The target is a bacterial HPr family phosphocarrier protein: MAEPTVGPGGGGGSAEVAERDVEVVNAEGMHARPSHLFVVTANRFGCEVELGLGDRKVNGKSIMMIMTLAAECGSRLRIRAKGPGASEAVESLVKLVSSGFKA

The starting binder is a nanobody: QVQLQESGGGLVQAGGSLRLSCAASGNISGIVAMGWYRQAPGKERELVAGITPSGRTGYADSVKGRFTISRDNAKNTVYLQMNSLKPEDTAVYYCAVDKGDSRRSGGVLDYWGQGTQVTVSS

Predicted starting complex, target first:
């Protein structure tokens, strides 16, 4: 079975890297409950997870950092993952965000 | 590894104010956020407020407009100014630190203080 082929992302190894953009669609945005759900989902994977908003990037496994992004409805988030399961992690997180955090 | 010292809790009448402090010491390099959680009896611990080294803040909806988080970068200390206190704010308040390891499970409960009791009487 062919693994996804992703070039080195700057880490110097053959680590899997995945990245997708997604819009926040729930009216309350990335407040406490959506931030919690994001972290719970991200923690299912051993890869690094980064969440971006404009020029800002935060640890996607840190509920405090995600809350300080204050991403509102309509914001375009960039979800990036690196390491084992990166593609699956990004896919799962994109589904969560695009569903309006319905898990 | 990281040591957190909370202070400033106590008993206060509804409508009153308190200011909590939390000083971080020990292995403090790499701290990317500090903040406060609270836990009322029989309830889950909830995030109240967080702040980054650059001063970006975030608040739970239940405290927006009443609580203000701030920090003193030189002392690695954060403060929570709690105004217009209500009986439902009664809880043990815990200082917490995030050191930014994106591979770690959590972002919850990595580094915690021992807590300080806040009691708001009506």
């Amino acid at each position: 079975m062919a693994e996804p082929t992703v070039g080195p992302g700057g880490g110097g190894g053959s680590a899997e890297v995945a990245e997708r953009d997604v819009e926040v669609v729930n009216a309350e945005g990335m407040h406490a409950r959506p931030s919690h759900l994001f972290v719970v989902t991200a923690n299912r994977f051993g890869c690094e997870v980064e969440l971006g908003l404009g020029d800002r990037k935060v640890n996607g496994k840190s509920i405090m950092m995600i809350m300080t992004l204050a991403a509102e409805c309509g914001s375009r988030l960039r979800i990036r993952a690196k390491g084992p399961g990166a593609s699956e992690a990004v896919e799962s997180l994109v589904k969560l965000v695009s569903s309006g955090f319905k898990a | 590894q990281v040591q957190l010292q909370e202070s400033g809790g106590g008993l206060v009448q509804a409508g009153g104010s308190l200011r909590l402090s939390c000083a971080a010491s020990g292995n403090i390099s790499g701290i990317v956020a500090m903040g406060w959680y609270r836990q009322a009896p029989g309830k889950e611990r909830e995030l109240v407020a967080g702040i980054t080294p650059s001063g970006r803040t975030g608040y739970a909806d239940s405290v927006k407009g009443r609580f203000t988080i701030s920090r003193d970068n030189a002392k690695n200390t954060v403060y929570l100014q709690m105004n217009s206190l209500k009986p439902e704010d009664t809880a043990v308040y815990y200082c917490a630190v995030d050191k930014g390891d994106s591979r770690r499970s959590g972002g919850v409960l990595d580094y915690w203080g021992q807590g300080t009791q806040v009691t708001v009487s009506s």

The target site includes a largely hydrophobic helical patch of I63, M64, M65, M67 and T68, along with the more polar H31, E48, R56, N59, K61 and S62. All structures and changes in binding here come from computation, not experiment. Residues are numbered sequentially along each chain, not by an antibody scheme. Each trial edits the baseline, the best design so far, beginning with a nanobody that the model cannot place reliably on the target.

## Trial 1: V32I and G100Q

What do V32I in CDR1 and G100Q in CDR3 do together? They are expected to enhance affinity greatly, and both enter the baseline. The binder now has a defined pose, with its I32 against target M65, while its Q100 makes no lasting contact. The extra carbon at position 32 may suit the greasy methionine, but neither edit can be credited alone.

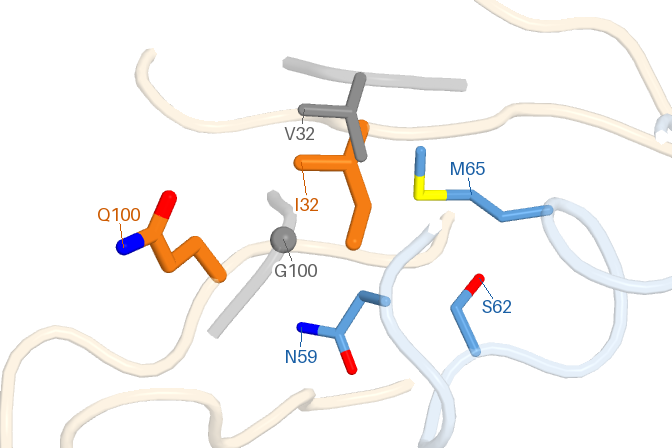
V32I and G100Q near target N59, S62 and M65, with old side chains gray, new ones orange and target residues blue. Here and below, any dashes link polar atoms that lie close in one sampled model; the text goes by what most predictions agree on, which may be fewer bonds.

## Trial 2: D110Q

Does removing a CDR3 charge with D110Q matter? The edit is predicted to be helpful and is kept. The aspartate has no steady partner, whereas the glutamine grazes target I63 and M64. A neutral amide is probably easier to accommodate beside these hydrophobic residues.

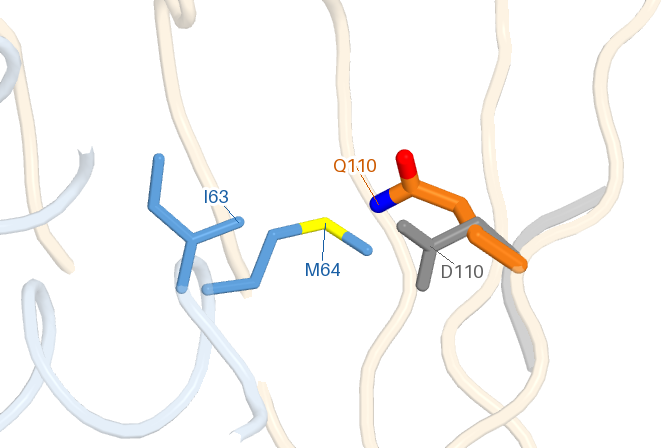
D110Q with target I63 and M64.

## Trial 3: A33F

What if A33F puts an aromatic ring in CDR1? The variant is far less likely to bind, by the model, and is dropped. Binder A33 rests against target M64, and with phenylalanine there is no reliable pose. The space may hold little more than a methyl group.

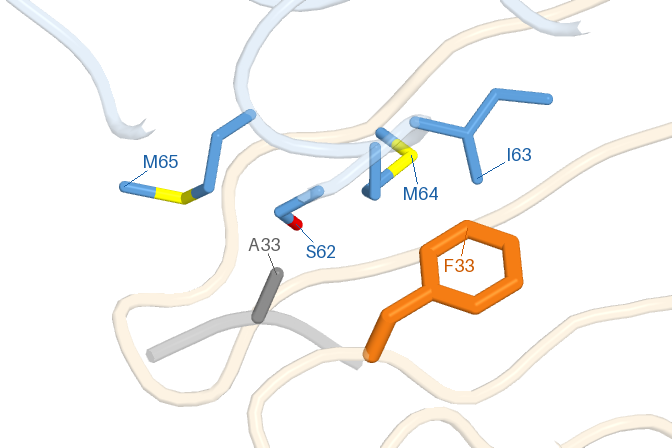
A33F with target S62, I63, M64 and M65.

## Trial 4: D98E and V108Q

How does CDR3 take D98E with V108Q? The pair is expected to hurt badly, so the baseline stands. Binder E98 retains the aspartate's hydrogen bond to target S62 and its packing with S62 and M64, and adds a bond to the I63 backbone. Binder Q108 still meets target K61 and now bonds to its backbone, but gives up valine's contact with S62. Extra hydrogen bonds do not guarantee a gain, perhaps because polar groups must shed water to form them.

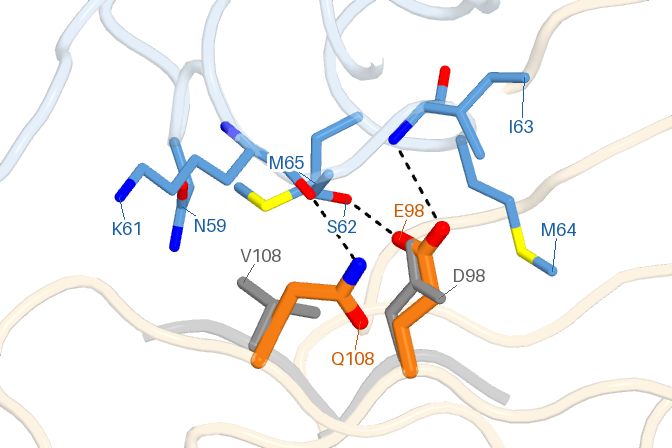
D98E and V108Q with target K61, S62, I63 and M64.

## Trial 5: Y59F and V108Y

What about Y59F in CDR2 alongside V108Y in CDR3? This is expected to be a much weaker binder and is set aside. Binder F59 keeps a faint contact with target M67 and adds one with target A32. Binder Y108 lies against target N59 and S62, where valine meets K61 and S62. The pose shifts and binder D98 loses its packing with target S62, possibly to make room for the new ring.

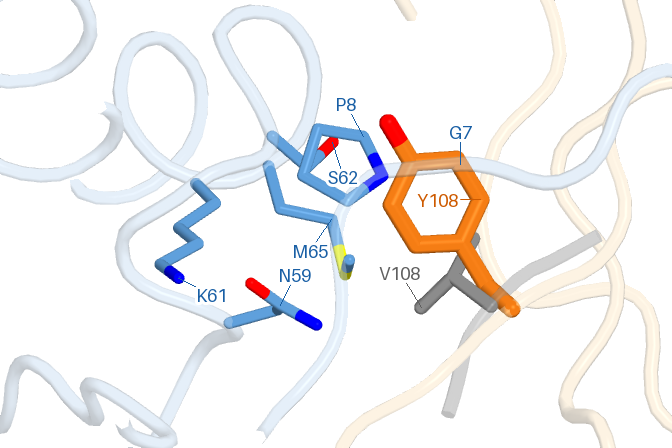
V108Y with target N59, K61 and S62, the old binder overlaid on the new pose.

## Trial 6: S29F and I32L

Where do the CDR1 edits S29F and I32L lead? They are expected to help, and both are carried forward. Binder position 29 has no lasting contact before or after, and L32 meets target M65 as isoleucine does. Elsewhere, binder D98 gains hydrogen bonds to the backbone of target I63 and M64. Either edit might subtly change how the loops settle.

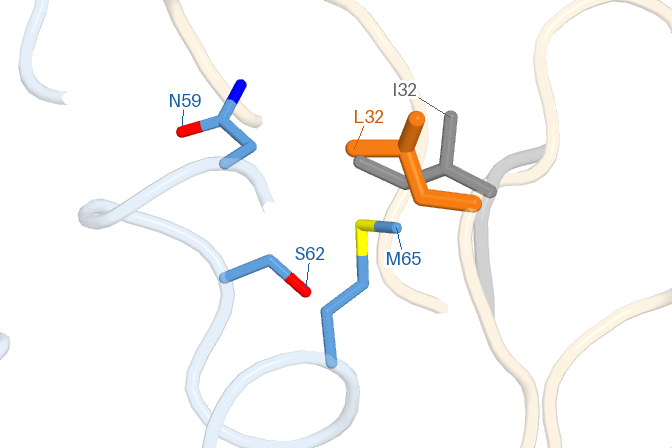
I32L with target N59, S62 and M65.

## Trial 7: D98G

What happens when D98G removes a CDR3 side chain? It is expected to reduce affinity sharply, so aspartate stays. Binder D98 hydrogen-bonds to target S62 and the backbone of I63 and M64, while nestling against S62 and M64. Glycine only brushes M64. Carboxylates pair well with exposed backbone NH groups at the start of a helix, which is plausibly the aspartate's role here.

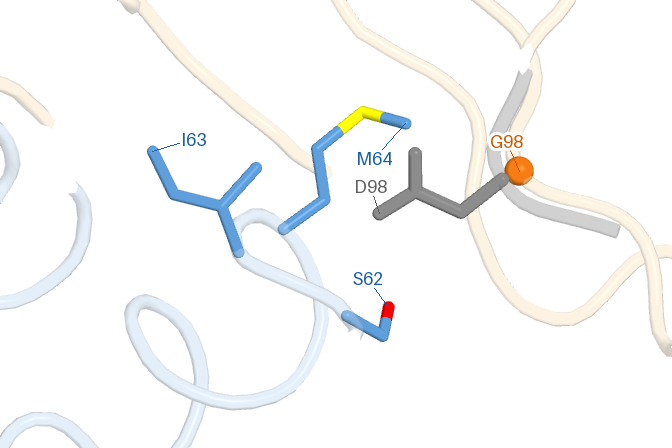
D98G with target S62, I63 and M64.

## Trial 8: A33Y

How does a more polar ring, A33Y, fare in CDR1? It is predicted to be very harmful and is not kept. Alanine's contact with target M64 gives way to a complex the model cannot settle. As with phenylalanine, bulk is the likely cause.

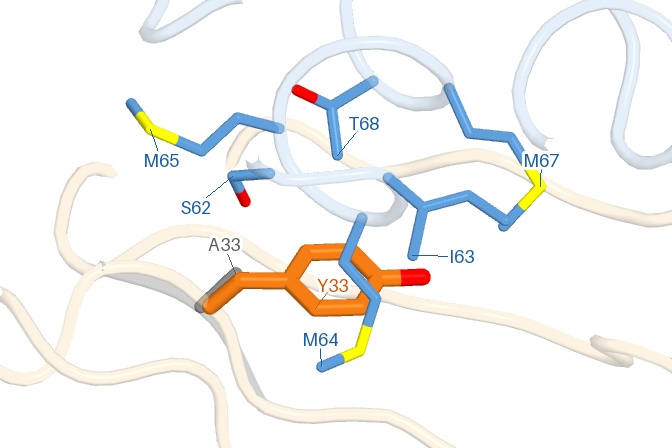
A33Y overlaid on the baseline pose, with target residues including M64, M65 and T68.

## Trial 9: D98V

And if D98V makes this CDR3 position hydrophobic? By the model, binding becomes far less likely, and the baseline holds. Valine is close to aspartate in size, but its side chain cannot hydrogen-bond to target S62 or the adjoining backbone, and no dependable pose emerges. Filling the space appears insufficient.

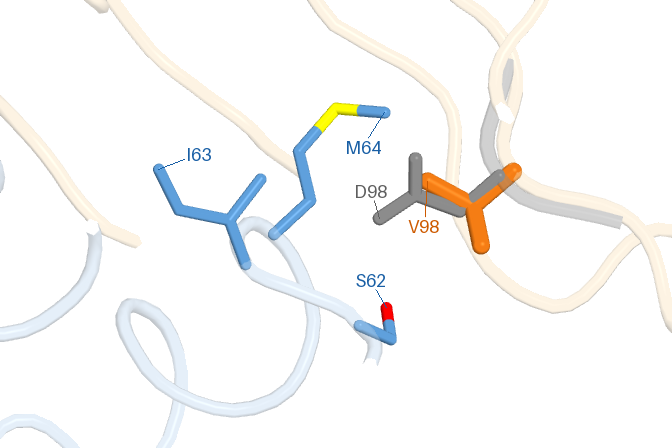
D98V overlaid on the baseline pose, with target S62, I63 and M64.

## Trial 10: L32K and A33M

What comes of pairing L32K and A33M in CDR1? A much weaker binder is expected, and both edits are discarded. The baseline residues lean on target M65 and M64 respectively, whereas the variant cannot be placed with confidence. A charge beside methionine, crowding at binder position 33, or both could be responsible.

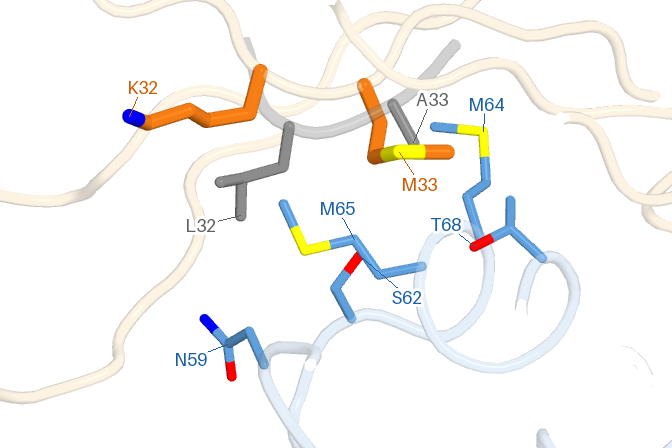
L32K and A33M with target M64, M65 and T68.

## Trial 11: G106Y

What does a side chain added by G106Y do in CDR3? It is expected to hurt, so glycine remains. The backbone hydrogen bond to target N59 survives, and the tyrosine spreads over target E48, V49, E50 and N59, hydrogen-bonding to E50. These added contacts do not explain the result, though the loop may need glycine's flexibility.

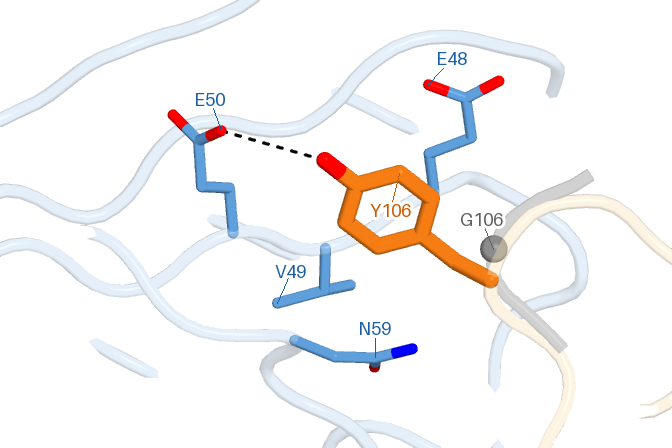
G106Y with target E48, V49, E50 and N59.

## Trial 12: G35R

How does G35R, at the end of CDR1, turn out? It is expected to reduce affinity greatly and is rejected. The glycine just reaches target M64, and with arginine the model finds no convincing pose. A long, charged side chain probably fits poorly so near the methionine.

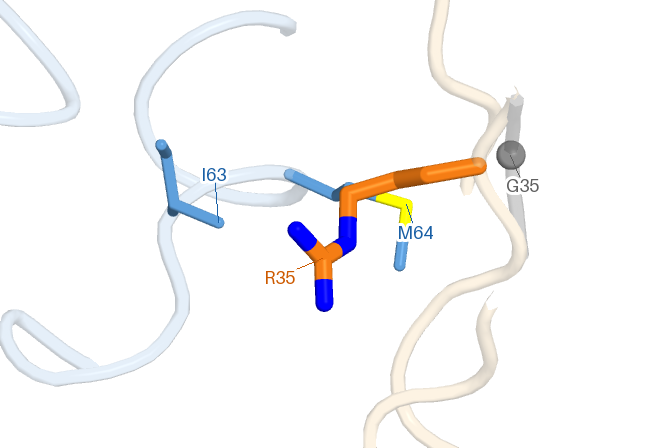
G35R overlaid on the baseline pose, with target I63 and M64.

## Trial 13: R56Y

What is the effect of R56Y in the binder's CDR2? The variant is expected to be a stronger binder and becomes the baseline. The binder's arginine lies against the target's own R56, bringing positive charges together. Tyrosine keeps the contact and presumably relieves the repulsion, and aromatic rings also make good partners for arginine.

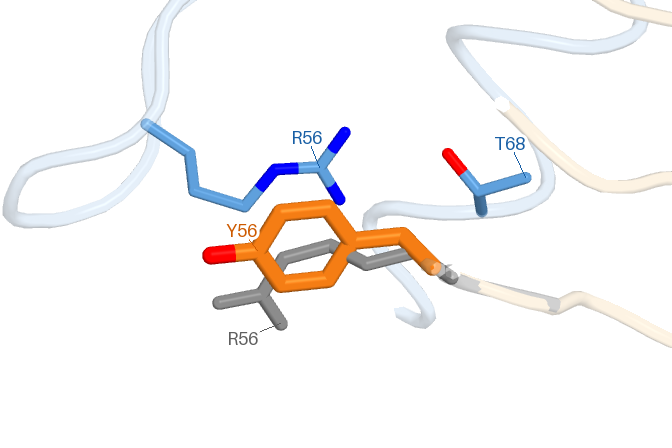
Binder R56Y with target R56 and T68.

## Trial 14: Y56F

Does it matter if Y56F removes that tyrosine's hydroxyl? The edit is predicted to be harmless but no real gain, so the baseline keeps Y56. Either ring sits against target R56, suggesting that the hydroxyl contributes little.

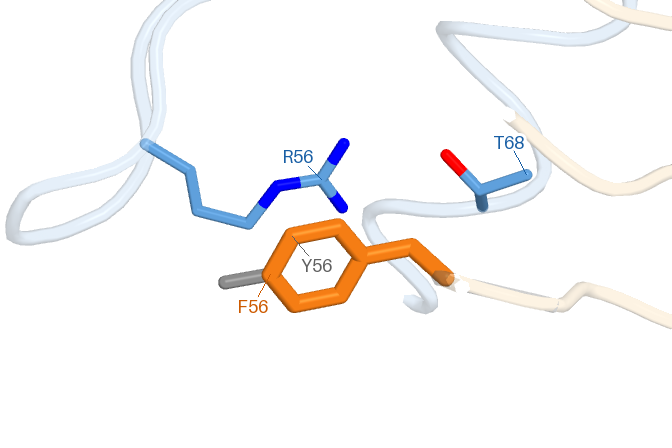
Binder Y56F with target R56 and T68.

## Trial 15: D98E

What does D98E do on its own? It is predicted to be harmful, and aspartate is retained. Glutamate preserves the hydrogen bonds to target S62 and the I63 and M64 backbone, as well as the packing, and binder Y37 gains contact with target M64. The contacts do not account for the drop, although the longer side chain might be strained in reaching the same partners.

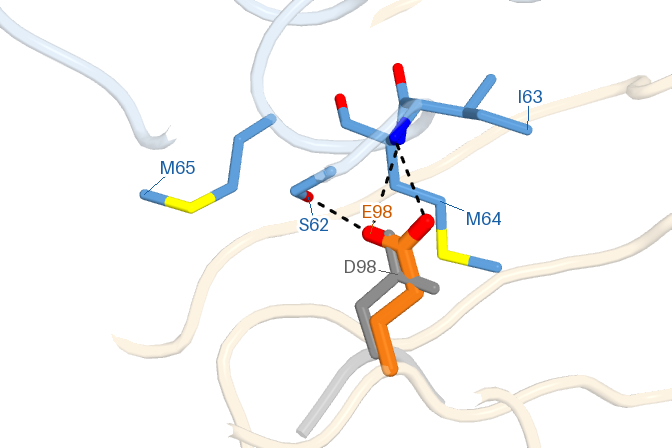
D98E with target S62, I63, M64 and M65.

## Trial 16: Y59Q and V97F

How do Y59Q in CDR2 and V97F in CDR3 combine? The design is less likely to bind, by the model, and neither edit is kept. These positions still skim target M67 and M64 respectively. However, binder D61 loses contact with target H31, and binder D98 loses its bonds to the target's I63 and M64 backbone. The cost seems indirect and cannot be assigned to one edit.

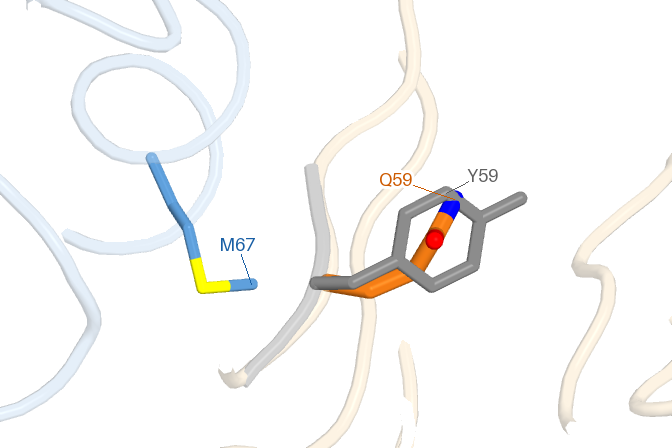
Y59Q with target M67.

## Trial 17: T52K and S105K

What if T52K in CDR2 and S105K in CDR3 add positive charge? They are expected to reduce affinity, leaving the baseline unchanged. Binder K52 keeps threonine's contact with target T68 and also reaches M65. Binder K105 stays against target E48 but lacks serine's hydrogen bond to it. That loss, or a charge near the hydrophobic patch, may outweigh any attraction to the glutamate.

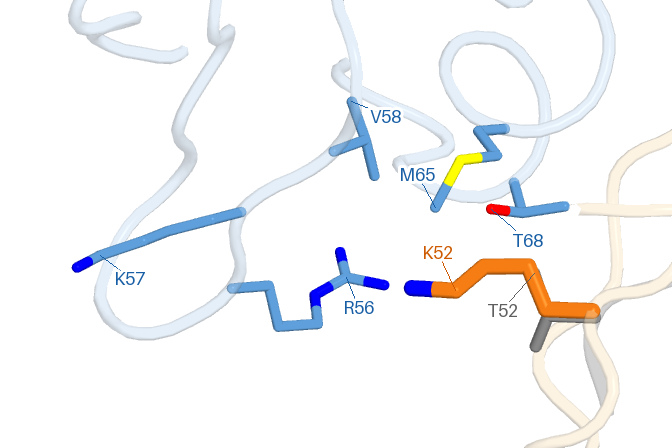
T52K with target R56, M65 and T68.

## Trial 18: A33L and G106K

What follows from A33L in CDR1 with G106K in CDR3? They are expected to hurt severely and are dropped. The baseline has binder A33 against target M64 and the backbone of binder G106 bonded to target N59, but the variant has no trustworthy pose. This fits crowding at position 33, though replacing the glycine may contribute.

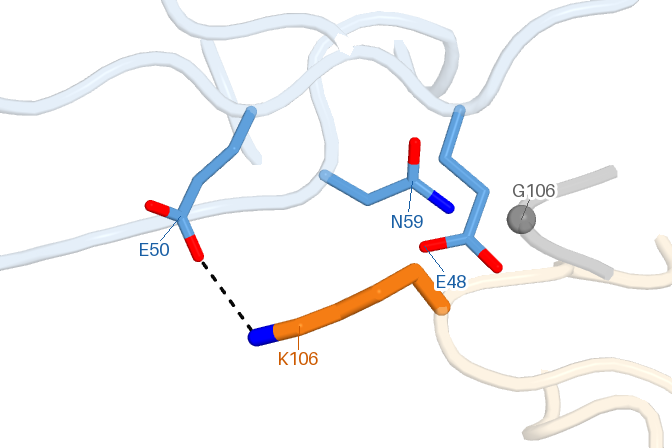
G106K with target E48, E50 and N59.

## Trial 19: T57Y

Does T57Y in CDR2 make a difference? Predicted affinity is about the same, and threonine stays. Tyrosine extends a glancing contact with target T68 to include M67. The position appears peripheral, with room for a ring but little to gain from it.

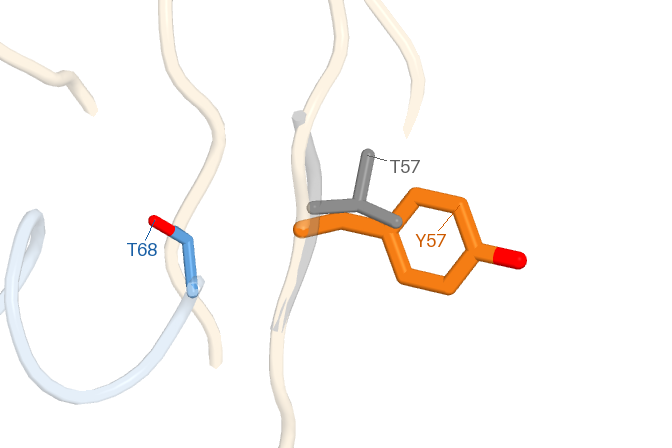
T57Y with target T68.

## What this target wants

The best design is the one from trial 13: QVQLQESGGGLVQAGGSLRLSCAASGNIFGILAMGWYRQAPGKERELVAGITPSGYTGYADSVKGRFTISRDNAKNTVYLQMNSLKPEDTAVYYCAVDKQDSRRSGGVLQYWGQGTQVTVSS

It carries S29F, V32L, R56Y, G100Q and D110Q. Its interface is modelled with confidence, and it is expected to be a far stronger binder than the start.

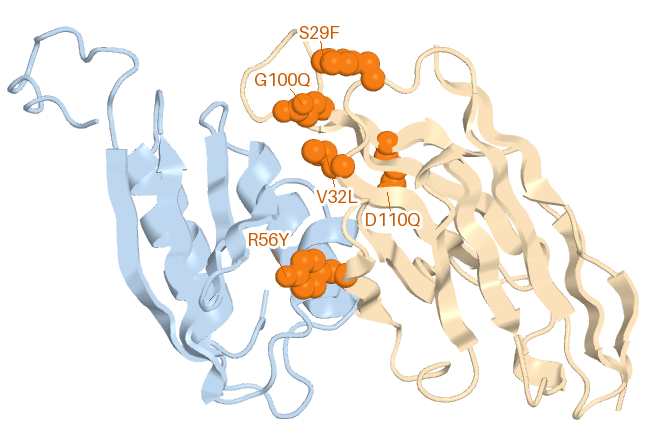
The final complex, with the target pale blue, the binder pale orange and side chains that differ from the start as orange spheres.

The predictions favor a close hydrophobic fit around the target's helical patch: binder L32 on target M65, binder A33 on target M64, binder T52 on target T68, and the binder's framework L47 across target I63, M64 and M67. Beside this patch they favor aspartate at binder position 98, hydrogen-bonded to target S62 and the helix backbone, over even glutamate.

Around that core, binder S105 hydrogen-bonds to target E48 and the backbone of binder G106 to target N59. Binder V108 covers target K61 and S62, and binder D61 meets target H31. Facing target R56, tyrosine or phenylalanine at binder position 56 is preferred to arginine.

The predictions argue against bulk at binder position 33, arginine at 35, tyrosine at 106 and, emphatically, losing the carboxylate at 98. Lysine at 32, 52, 105 or 106 and larger residues at 108 also look unfavorable, although that evidence comes only from paired edits.